Minibinder substitutions against an FkbM family methyltransferase

The target is an FkbM family methyltransferase from an Actinomycetes bacterium. Its binding site is mostly helical, a patch rich in proline and alanine bordered by charged residues.

Target sequence: MHRLPPALAAAATPRILELLGDGPGRVLELGFAGIHARPLELAGWEVVVVEPDPVRVEQARQRGAQVVDRPEDRFDAVVAPAGAGLEGIEAARAIIVARDGSVHERR

Starting minibinder, 85 residues: MKLLKSYKFKFKRKGGKIYLNVKFYEEGNKLIVIAKLRNESDGILARIKFKVGKPGKKGLKRIAITLAIVLEDLADDEEFLKSLE

The two are predicted to dock like this:
Amino acid sequence: MHRLPPALAAAATPRILELLGDGPGRVLELGFAGIHARPLELAGWEVVVVEPDPVRVEQARQRGAQVVDRPEDRFDAVVAPAGAGLEGIEAARAIIVARDGSVHERR
Amino acid sequence: MKLLKSYKFKFKRKGGKIYLNVKFYEEGNKLIVIAKLRNESDGILARIKFKVGKPGKKGLKRIAITLAIVLEDLADDEEFLKSLE
């Protein structure tokens, strides 16, 4: 199991914003413990965080993120690591952060 | 490689002051961004390098502030700091 190093996940934030642009809208952050939430909120997005790892849920909450167990709404975009299961997530756009830290939008 | 701009940030944490320097270099039609996080003793805590598309001048500051927000949030995270070794 290979997780993106936290430094690369953090460095992805400007590239995520480059692709997404500014809000308004709703963004789901999946599996990054809310590290992108505040910059995205400052860009005008409403951010909802899903974090499968219970330890990382607490990290996300300490960062002030809105953490939910199961996303039931539609989103304008999802931000997720490569290989993440997106089943049941309804989002118009998908921004993928690869294991090498590169960022692309999936159609 | 040509240095275009540098931004400096200072964070006060429980373990002392932490400094962030974000430098932007031009490479063709893209920018190379180098961010260094260090403590008061100039020990490097983290060094991050990546590329982005060229924004206007105000866009450089926005990128630097974005990194400052994220890295300040992670600067006390021992797991994060160890992941940079």
């Amino acid at each position: 199991m290979h997780r993106l190093p936290p430094a690369l996940a953090a460095a992805a934030t400007p590239r995520i914003l480059e692709l997404l642009g500014d809000g308004p809208g709703r963004v789901l952050e999946l599996g990054f413990a809310g590290i992108h939430a505040r910059p995205l909120e400052l860009a005008g997005w409403e951010v909802v965080v899903v974090e499968p790892d219970p330890v990382r849920v607490e990290q996300a909450r300490q960062r002030g993120a809105q953490v939910v167990d199961r996303p039931e709404d539609r989103f304008d975009a999802v931000v997720a690591p490569a290989g993440a299961g997106l089943e049941g997530i309804e989002a118009a756009r998908a921004i993928i952060v690869a294991r090498d830290g590169s960022v692309h939008e999936r159609r | 490689m040509k240095l275009l701009k540098s931004y400096k940030f200072k964070f006060k944490r429980k373990g002392g002051k932490i400094y962030l320097n974000v430098k932007f270099y031009e490479e063709g039609n893209k920018l190379i961004v180098i961010a260094k996080l260090r403590n008061e003793s100039d020990g490097i805590l983290a060094r991050i390098k990546f590329k982005v598309g060229k924004p206007g001048k105000k866009g450089l500051k926005r990128i630097a502030i974005t990194l400052a927000i994220v890295l300040e949030d992670l600067a006390d995270d021992e797991e994060f700091l160890k992941s940079l070794e």

All structures and outcomes here are computed predictions, and real binding may differ.

At the start, the binder's first helix lies across target T13, P14 and P39, with salt bridges to target D22 and R63. Its fourth strand meets target A11, P14 and R15, and its second helix covers target P6 and A7. Each variant is built from and compared with the reference, meaning the best design so far.

1. The binder takes T to I at position 66 and S to E at position 83. T66, in the first helix, rests on target T13, P14 and P39; S83, in the second, only grazes target P6 and A7. According to the prediction, the pair makes the binder better at holding the target, and it becomes the reference. I66 contacts target T13, P14 and L17, while E83 meets target P5 and A7 and hydrogen-bonds to the A7 backbone. Binder L74 gains target P6 and I35, though binder F50 loses target R15 and binder G53 loses target E18. Added nonpolar packing, the new hydrogen bond or both may account for the gain.

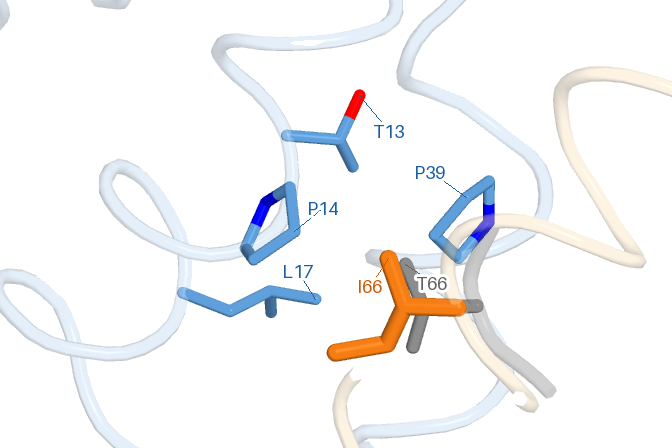
T to I at position 66, with the old side chain gray, the new one orange, and target T13, P14, L17 and P39 blue. In every panel, a dashed line is a polar contact in that particular model; the text goes by what most predictions agree on, which may be fewer bonds.

2. R to S at position 47, in the fourth strand, accompanies G to P at position 53, in the following loop. Neither old residue has a steady target contact. With both substitutions, the complex is predicted to be more stable, and this variant becomes the reference. P53 rests against target R15, S47 stays off the interface, and binder L74 loses target P6. Proline plausibly adds packing and stiffens the loop, although its effect is not isolated.

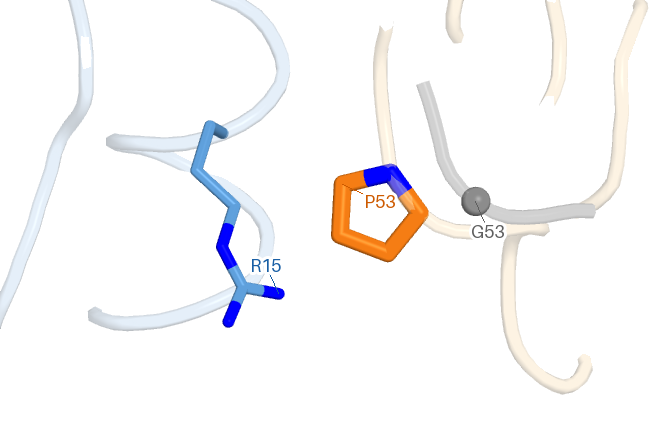
G to P at position 53, with target R15.

3. K to S at position 54 and G to P at position 56 alter binder loop residues with no lasting target contact. The modelled effect is lower affinity. Neither new residue engages the target, so contacts do not explain the result.

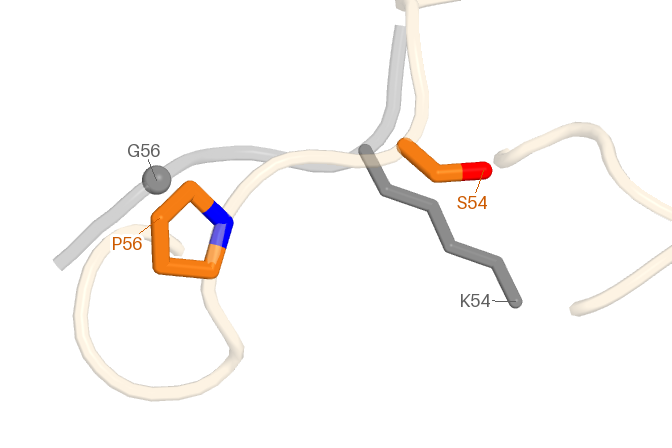
K to S at position 54 and G to P at position 56, with the old binder overlaid on the new pose and no target residue close enough to draw.

4. K to S at position 54 is paired with I to H at position 63. Binder K54 is off the interface, while I63, in the first helix, lies against target P14. Placed in the reference, the pair shifts predicted binding unfavorably. H63 still meets target P14, but binder D73 loses target R63 and binder D77 loses its hydrogen bond to target Q59. Polar histidine may suit the proline ring less well than isoleucine does.

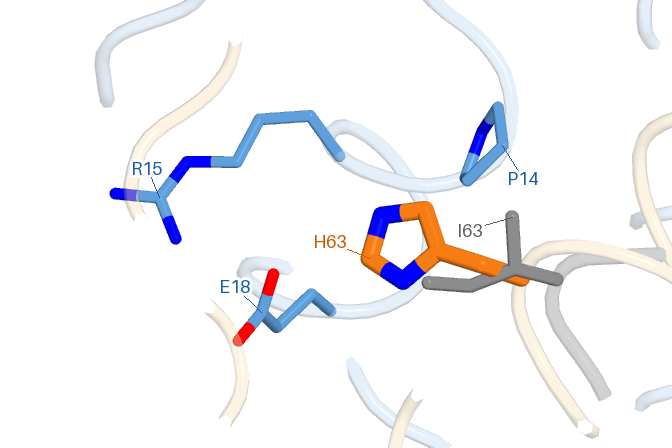
I to H at position 63, with target P14, R15 and E18.

5. K to P at position 51 joins I to H at position 63. Binder K51, in the fourth strand, has no steady target partner; I63 touches target P14. Carrying both, the binder is expected to attach less firmly. H63 keeps that contact, but binder D77 again loses target Q59. Proline may disrupt the strand's backbone hydrogen bonding, on top of any cost from histidine.

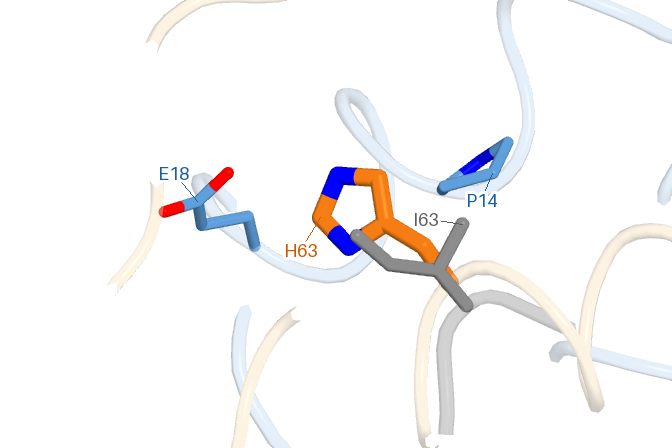
I to H at position 63, with target P14 and E18.

6. The binder takes K to N at position 10, a first-strand site off the interface, and I to H at position 63, where isoleucine meets target P14. If these are introduced, the computed verdict is impaired binding. H63 stays on target P14, while binder D73 separates from target R63. Histidine has now fared worse with three different partners, making it the likely common cause.

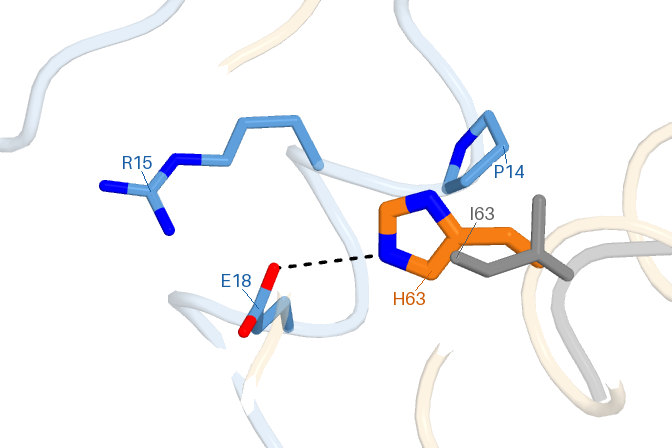
I to H at position 63, shown with target P14, R15 and E18.

7. L to Y at position 74 comes with E to P at position 83. Binder L74, in the first helix, contacts target I35; E83 holds target P5 and A7. The prediction is that the binder becomes worse at holding the target. The pose shifts: Y74 meets target R63, binder D73 switches its salt bridge to target R38, and P83 has no steady contact. Tyrosine may be too bulky here, and proline cannot replace glutamate's side-chain hydrogen bond.

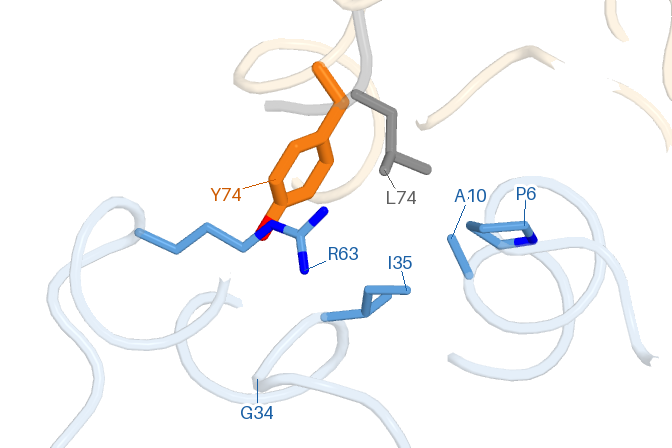
L to Y at position 74, with target P6, A10, G34, I35 and R63.

8. The substitutions are P to R at position 53 and I to S at position 66. Binder P53 touches target R15, and I66 covers target T13, P14 and L17. Assuming the binder acquires both, the modelled complex is less stable. R53 forms a salt bridge with target E18, but S66 only brushes the surface. The lost nonpolar packing probably outweighs the new charge pair.

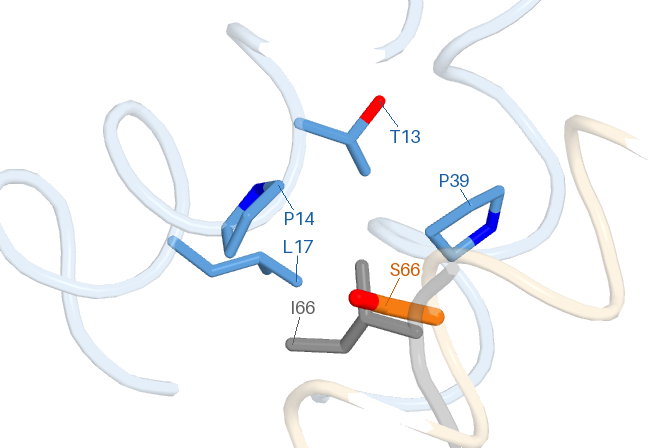
I to S at position 66, with target T13, P14, L17 and P39.

9. L to W at position 67 accompanies E to H at position 79. Binder L67, in the first helix, meets target P14; E79, in the second, pairs with target R3 and touches target P6. Together they sharply lower predicted affinity. W67 contacts target A11 instead, H79 moves to target Q59, and binder D73 loses target R63. The large indole may unseat the helix, while histidine gives up the negative charge that suits target R3.

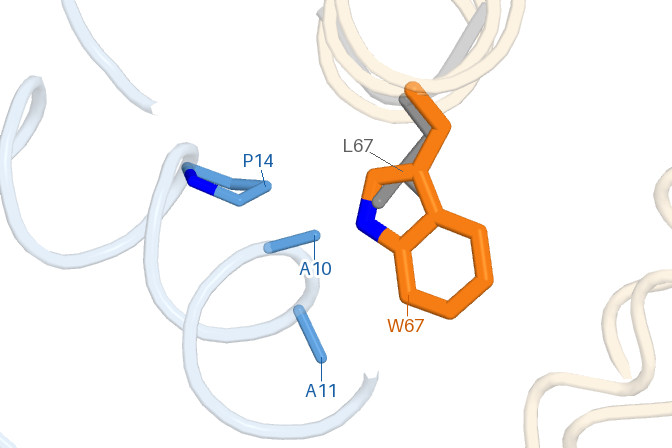
L to W at position 67, with target A10, A11 and P14.

10. The binder takes G to D at position 56, a loop site without target contact, and L to I at position 74, which touches target I35. In the reference, these shift computed binding very unfavorably. D56 stays off the target and I74 keeps target I35, but binder I69 loses target L42, binder E79 loses target P6, and binder E83 loses its hydrogen bond. Beta-branching in the helix or reduced loop flexibility may disturb the fit.

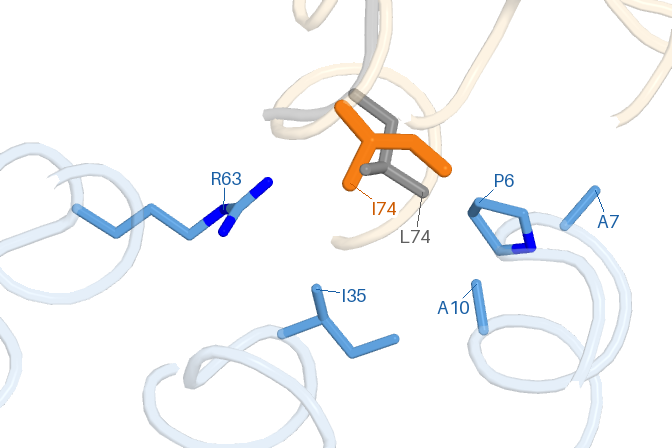
L to I at position 74, with target P6, A7, A10, I35 and R63.

11. G to Q at position 56 is combined with F to V at position 80. Binder G56 has no steady partner; F80, in the second helix, covers target P6 and A7. Carrying these, the binder is predicted to attach far less firmly. Q56 gains a backbone hydrogen bond to target E18, but V80 reaches only target P6, and binder D77, E79 and E83 each lose a polar interaction. The phenyl ring may help seat this whole region.

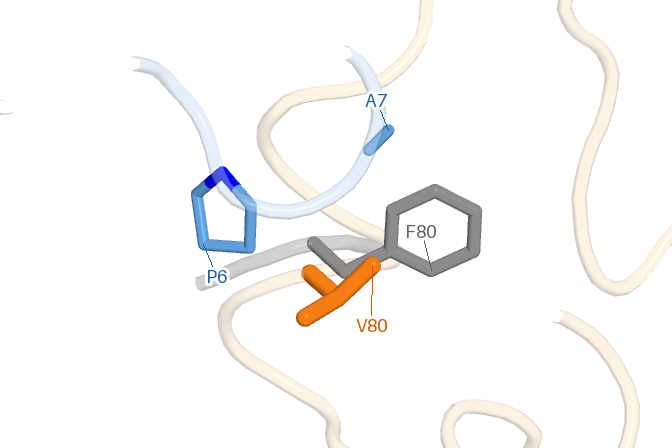
F to V at position 80, with target P6 and A7.

12. I to V at position 69 and L to F at position 71 both fall in the binder's first helix. I69 contacts target R38, P39 and L42, while L71 skims target A10. The predicted verdict is severe impairment of binding. V69 keeps the same partners, F71 has none, and binder D73 loses its salt bridge to target R63. Valine may pack more loosely, or phenylalanine may crowd the binder's own fold.

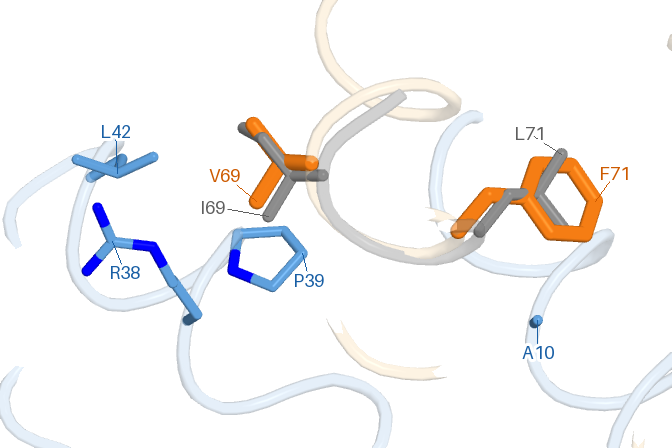
I to V at position 69 and L to F at position 71, with target A10, R38, P39 and L42.

13. F to W at position 50 joins F to A at position 80. Binder F50, in the fourth strand, rests on target A11, and F80 on target P6 and A7. According to the prediction, the binder becomes much worse at holding the target. W50 retains target A11, but A80 keeps only target P6, and the first helix loses packing on target I35 and L42. As with valine, a smaller residue 80 probably leaves a gap, though tryptophan may contribute.

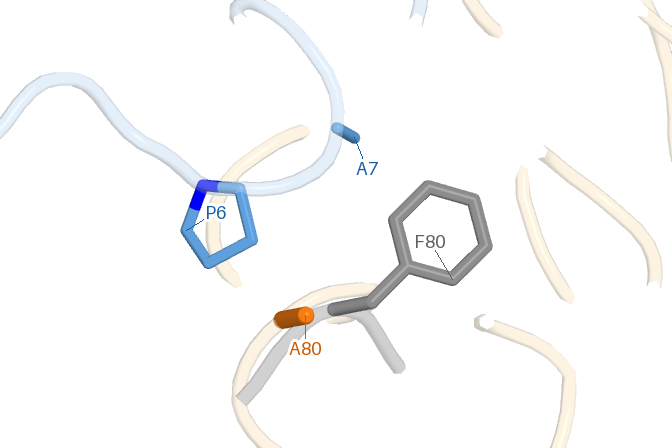
F to A at position 80, with target P6 and A7.

14. The binder's first helix takes R to V at position 62 and L to I at position 67. R62 forms a salt bridge with target D22, and L67 touches target P14. With both, the complex is expected to be far less stable. V62 has no steady contact, I67 stays on target P14, and binder D73 loses target R63. Losing salt bridges toward both ends of the helix is a likely cause.

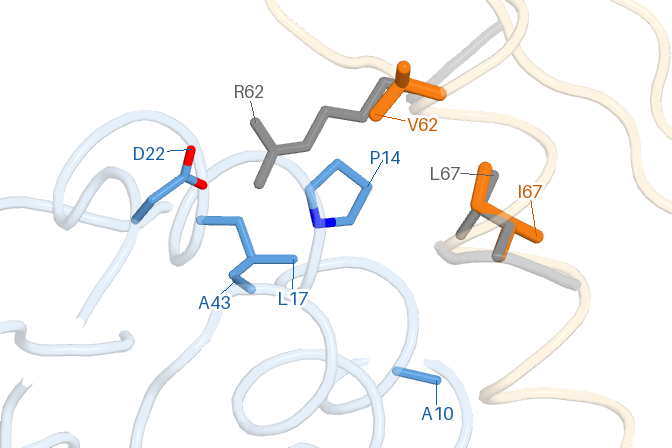
R to V at position 62 and L to I at position 67, with target A10, P14, L17, D22 and A43.

15. R to S at position 62 accompanies D to E at position 77. Binder R62 pairs with target D22; D77, in the loop between the helices, engages target Q59 and R63. The result is a large fall in modelled affinity. S62 loses target D22, and E77 keeps only the salt bridge to target R63. Alongside variant 14, this suggests that binder R62 matters, although the longer acid may also fit poorly.

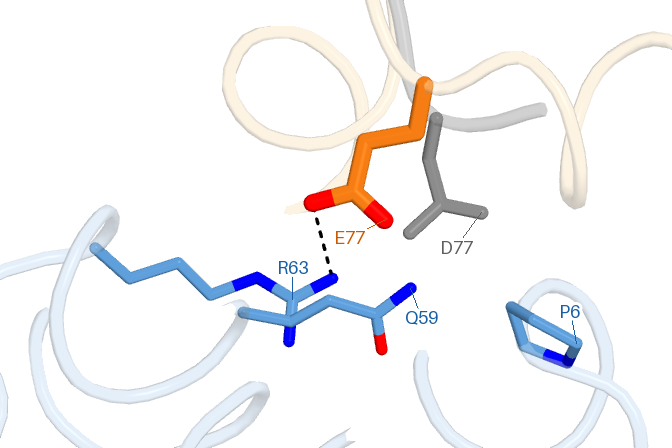
D to E at position 77, with target P6, Q59 and R63.

16. L to F at position 37 is paired with I to A at position 63. Binder L37, in the third strand, is off the interface; I63 lies on target P14. Placed in the reference, the pair moves predicted binding strongly for the worse. F37 has no target contact, A63 still touches target P14, and binder D73 shifts its salt bridge from target R63 to R38. Alanine probably covers the proline poorly, and phenylalanine may strain the fold.

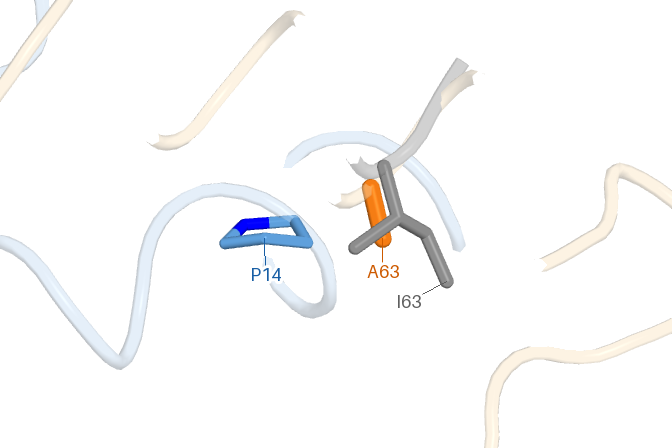
I to A at position 63, with target P14.

17. I to D at position 63 and L to E at position 74 replace binder residues touching target P14 and I35, respectively. Carrying both, the binder is expected to attach much less firmly. D63 remains against target P14, E74 pairs with target R63, binder D73 turns to target R38, and binder E79 loses target R3. Placing charges at nonpolar contacts likely costs more than the rearranged salt bridges return.

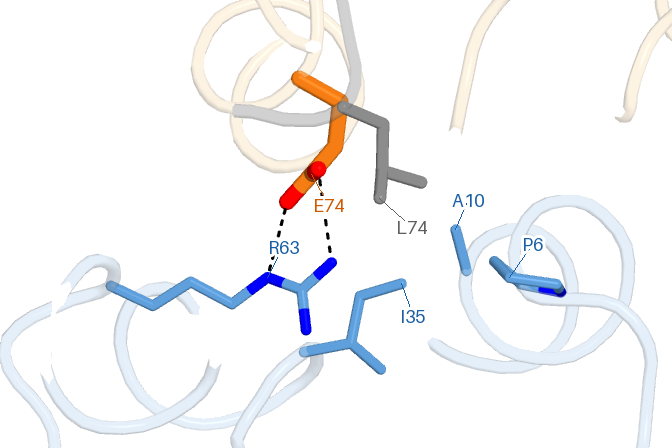
L to E at position 74, with target P6, A10, I35 and R63.

18. K to Y at position 58 comes with E to Q at position 79. Binder K58, in a loop, has no steady partner; E79 contacts target R3 and P6. If these are introduced, the computed verdict for binding is impairment. Y58 meets target L17 and E18 and hydrogen-bonds to the L17 backbone, but Q79 moves to target Q59, binder D77 loses that residue, and binder D73 loses target R63. The similar rearrangement in variant 9 points to the missing charge at position 79.

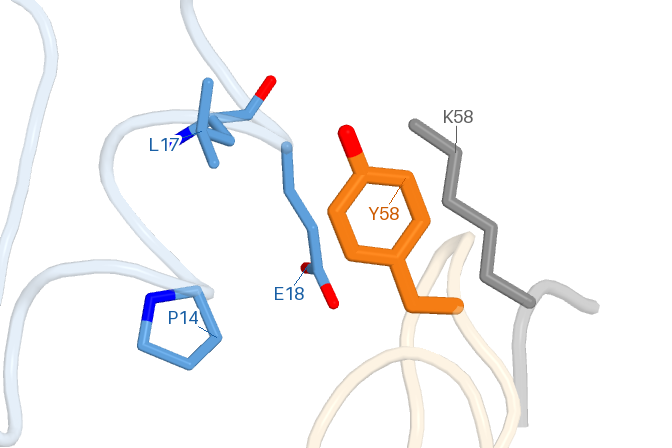
K to Y at position 58, with target P14, L17 and E18 and the old binder overlaid on the new pose.

The best design overall is variant 2, predicted to bind far better than the start, with a confidently modelled interface. It carries R to S at position 47, G to P at position 53, T to I at position 66 and S to E at position 83.

Final sequence: MKLLKSYKFKFKRKGGKIYLNVKFYEEGNKLIVIAKLRNESDGILASIKFKVPKPGKKGLKRIAIILAIVLEDLADDEEFLKELE

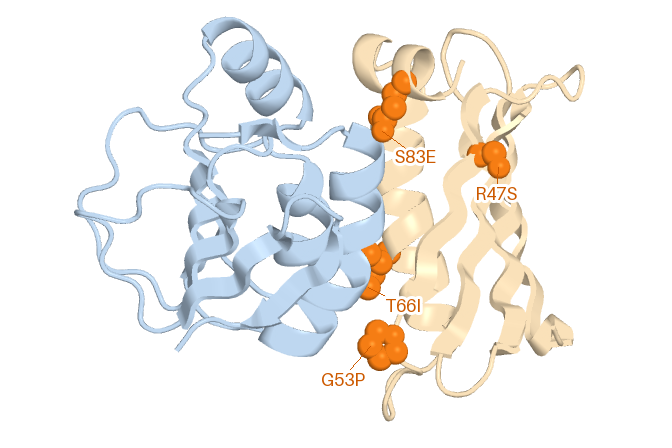
The whole final complex, with the target pale blue, the binder pale orange and the side chains that differ from the start as orange spheres.

Because the substitutions come in pairs, preferences at single positions are inferences. The predictions favor an aliphatic face on the binder's first helix: I63, I66 and L67 around target P14, I69 and V70 over target P39, and L74 against target I35. Beside it, they favor binder F80 across target P6 and A7, with binder F50 on target A11 and binder P53 on target R15.

Around that nonpolar center, they favor complementary charges: binder R62 for target D22, binder D73 and D77 for target R63, and binder E79 for target R3. Binder E83 adds a modelled hydrogen bond to the target A7 backbone. They disfavor small or polar residues at binder positions 63 and 66, a smaller residue at 80, reshaped leucines at 67 and 74, and loss of charge at 62 or 79. New loop contacts near target E18 do not make up for those accompanying losses in any variant that forms them.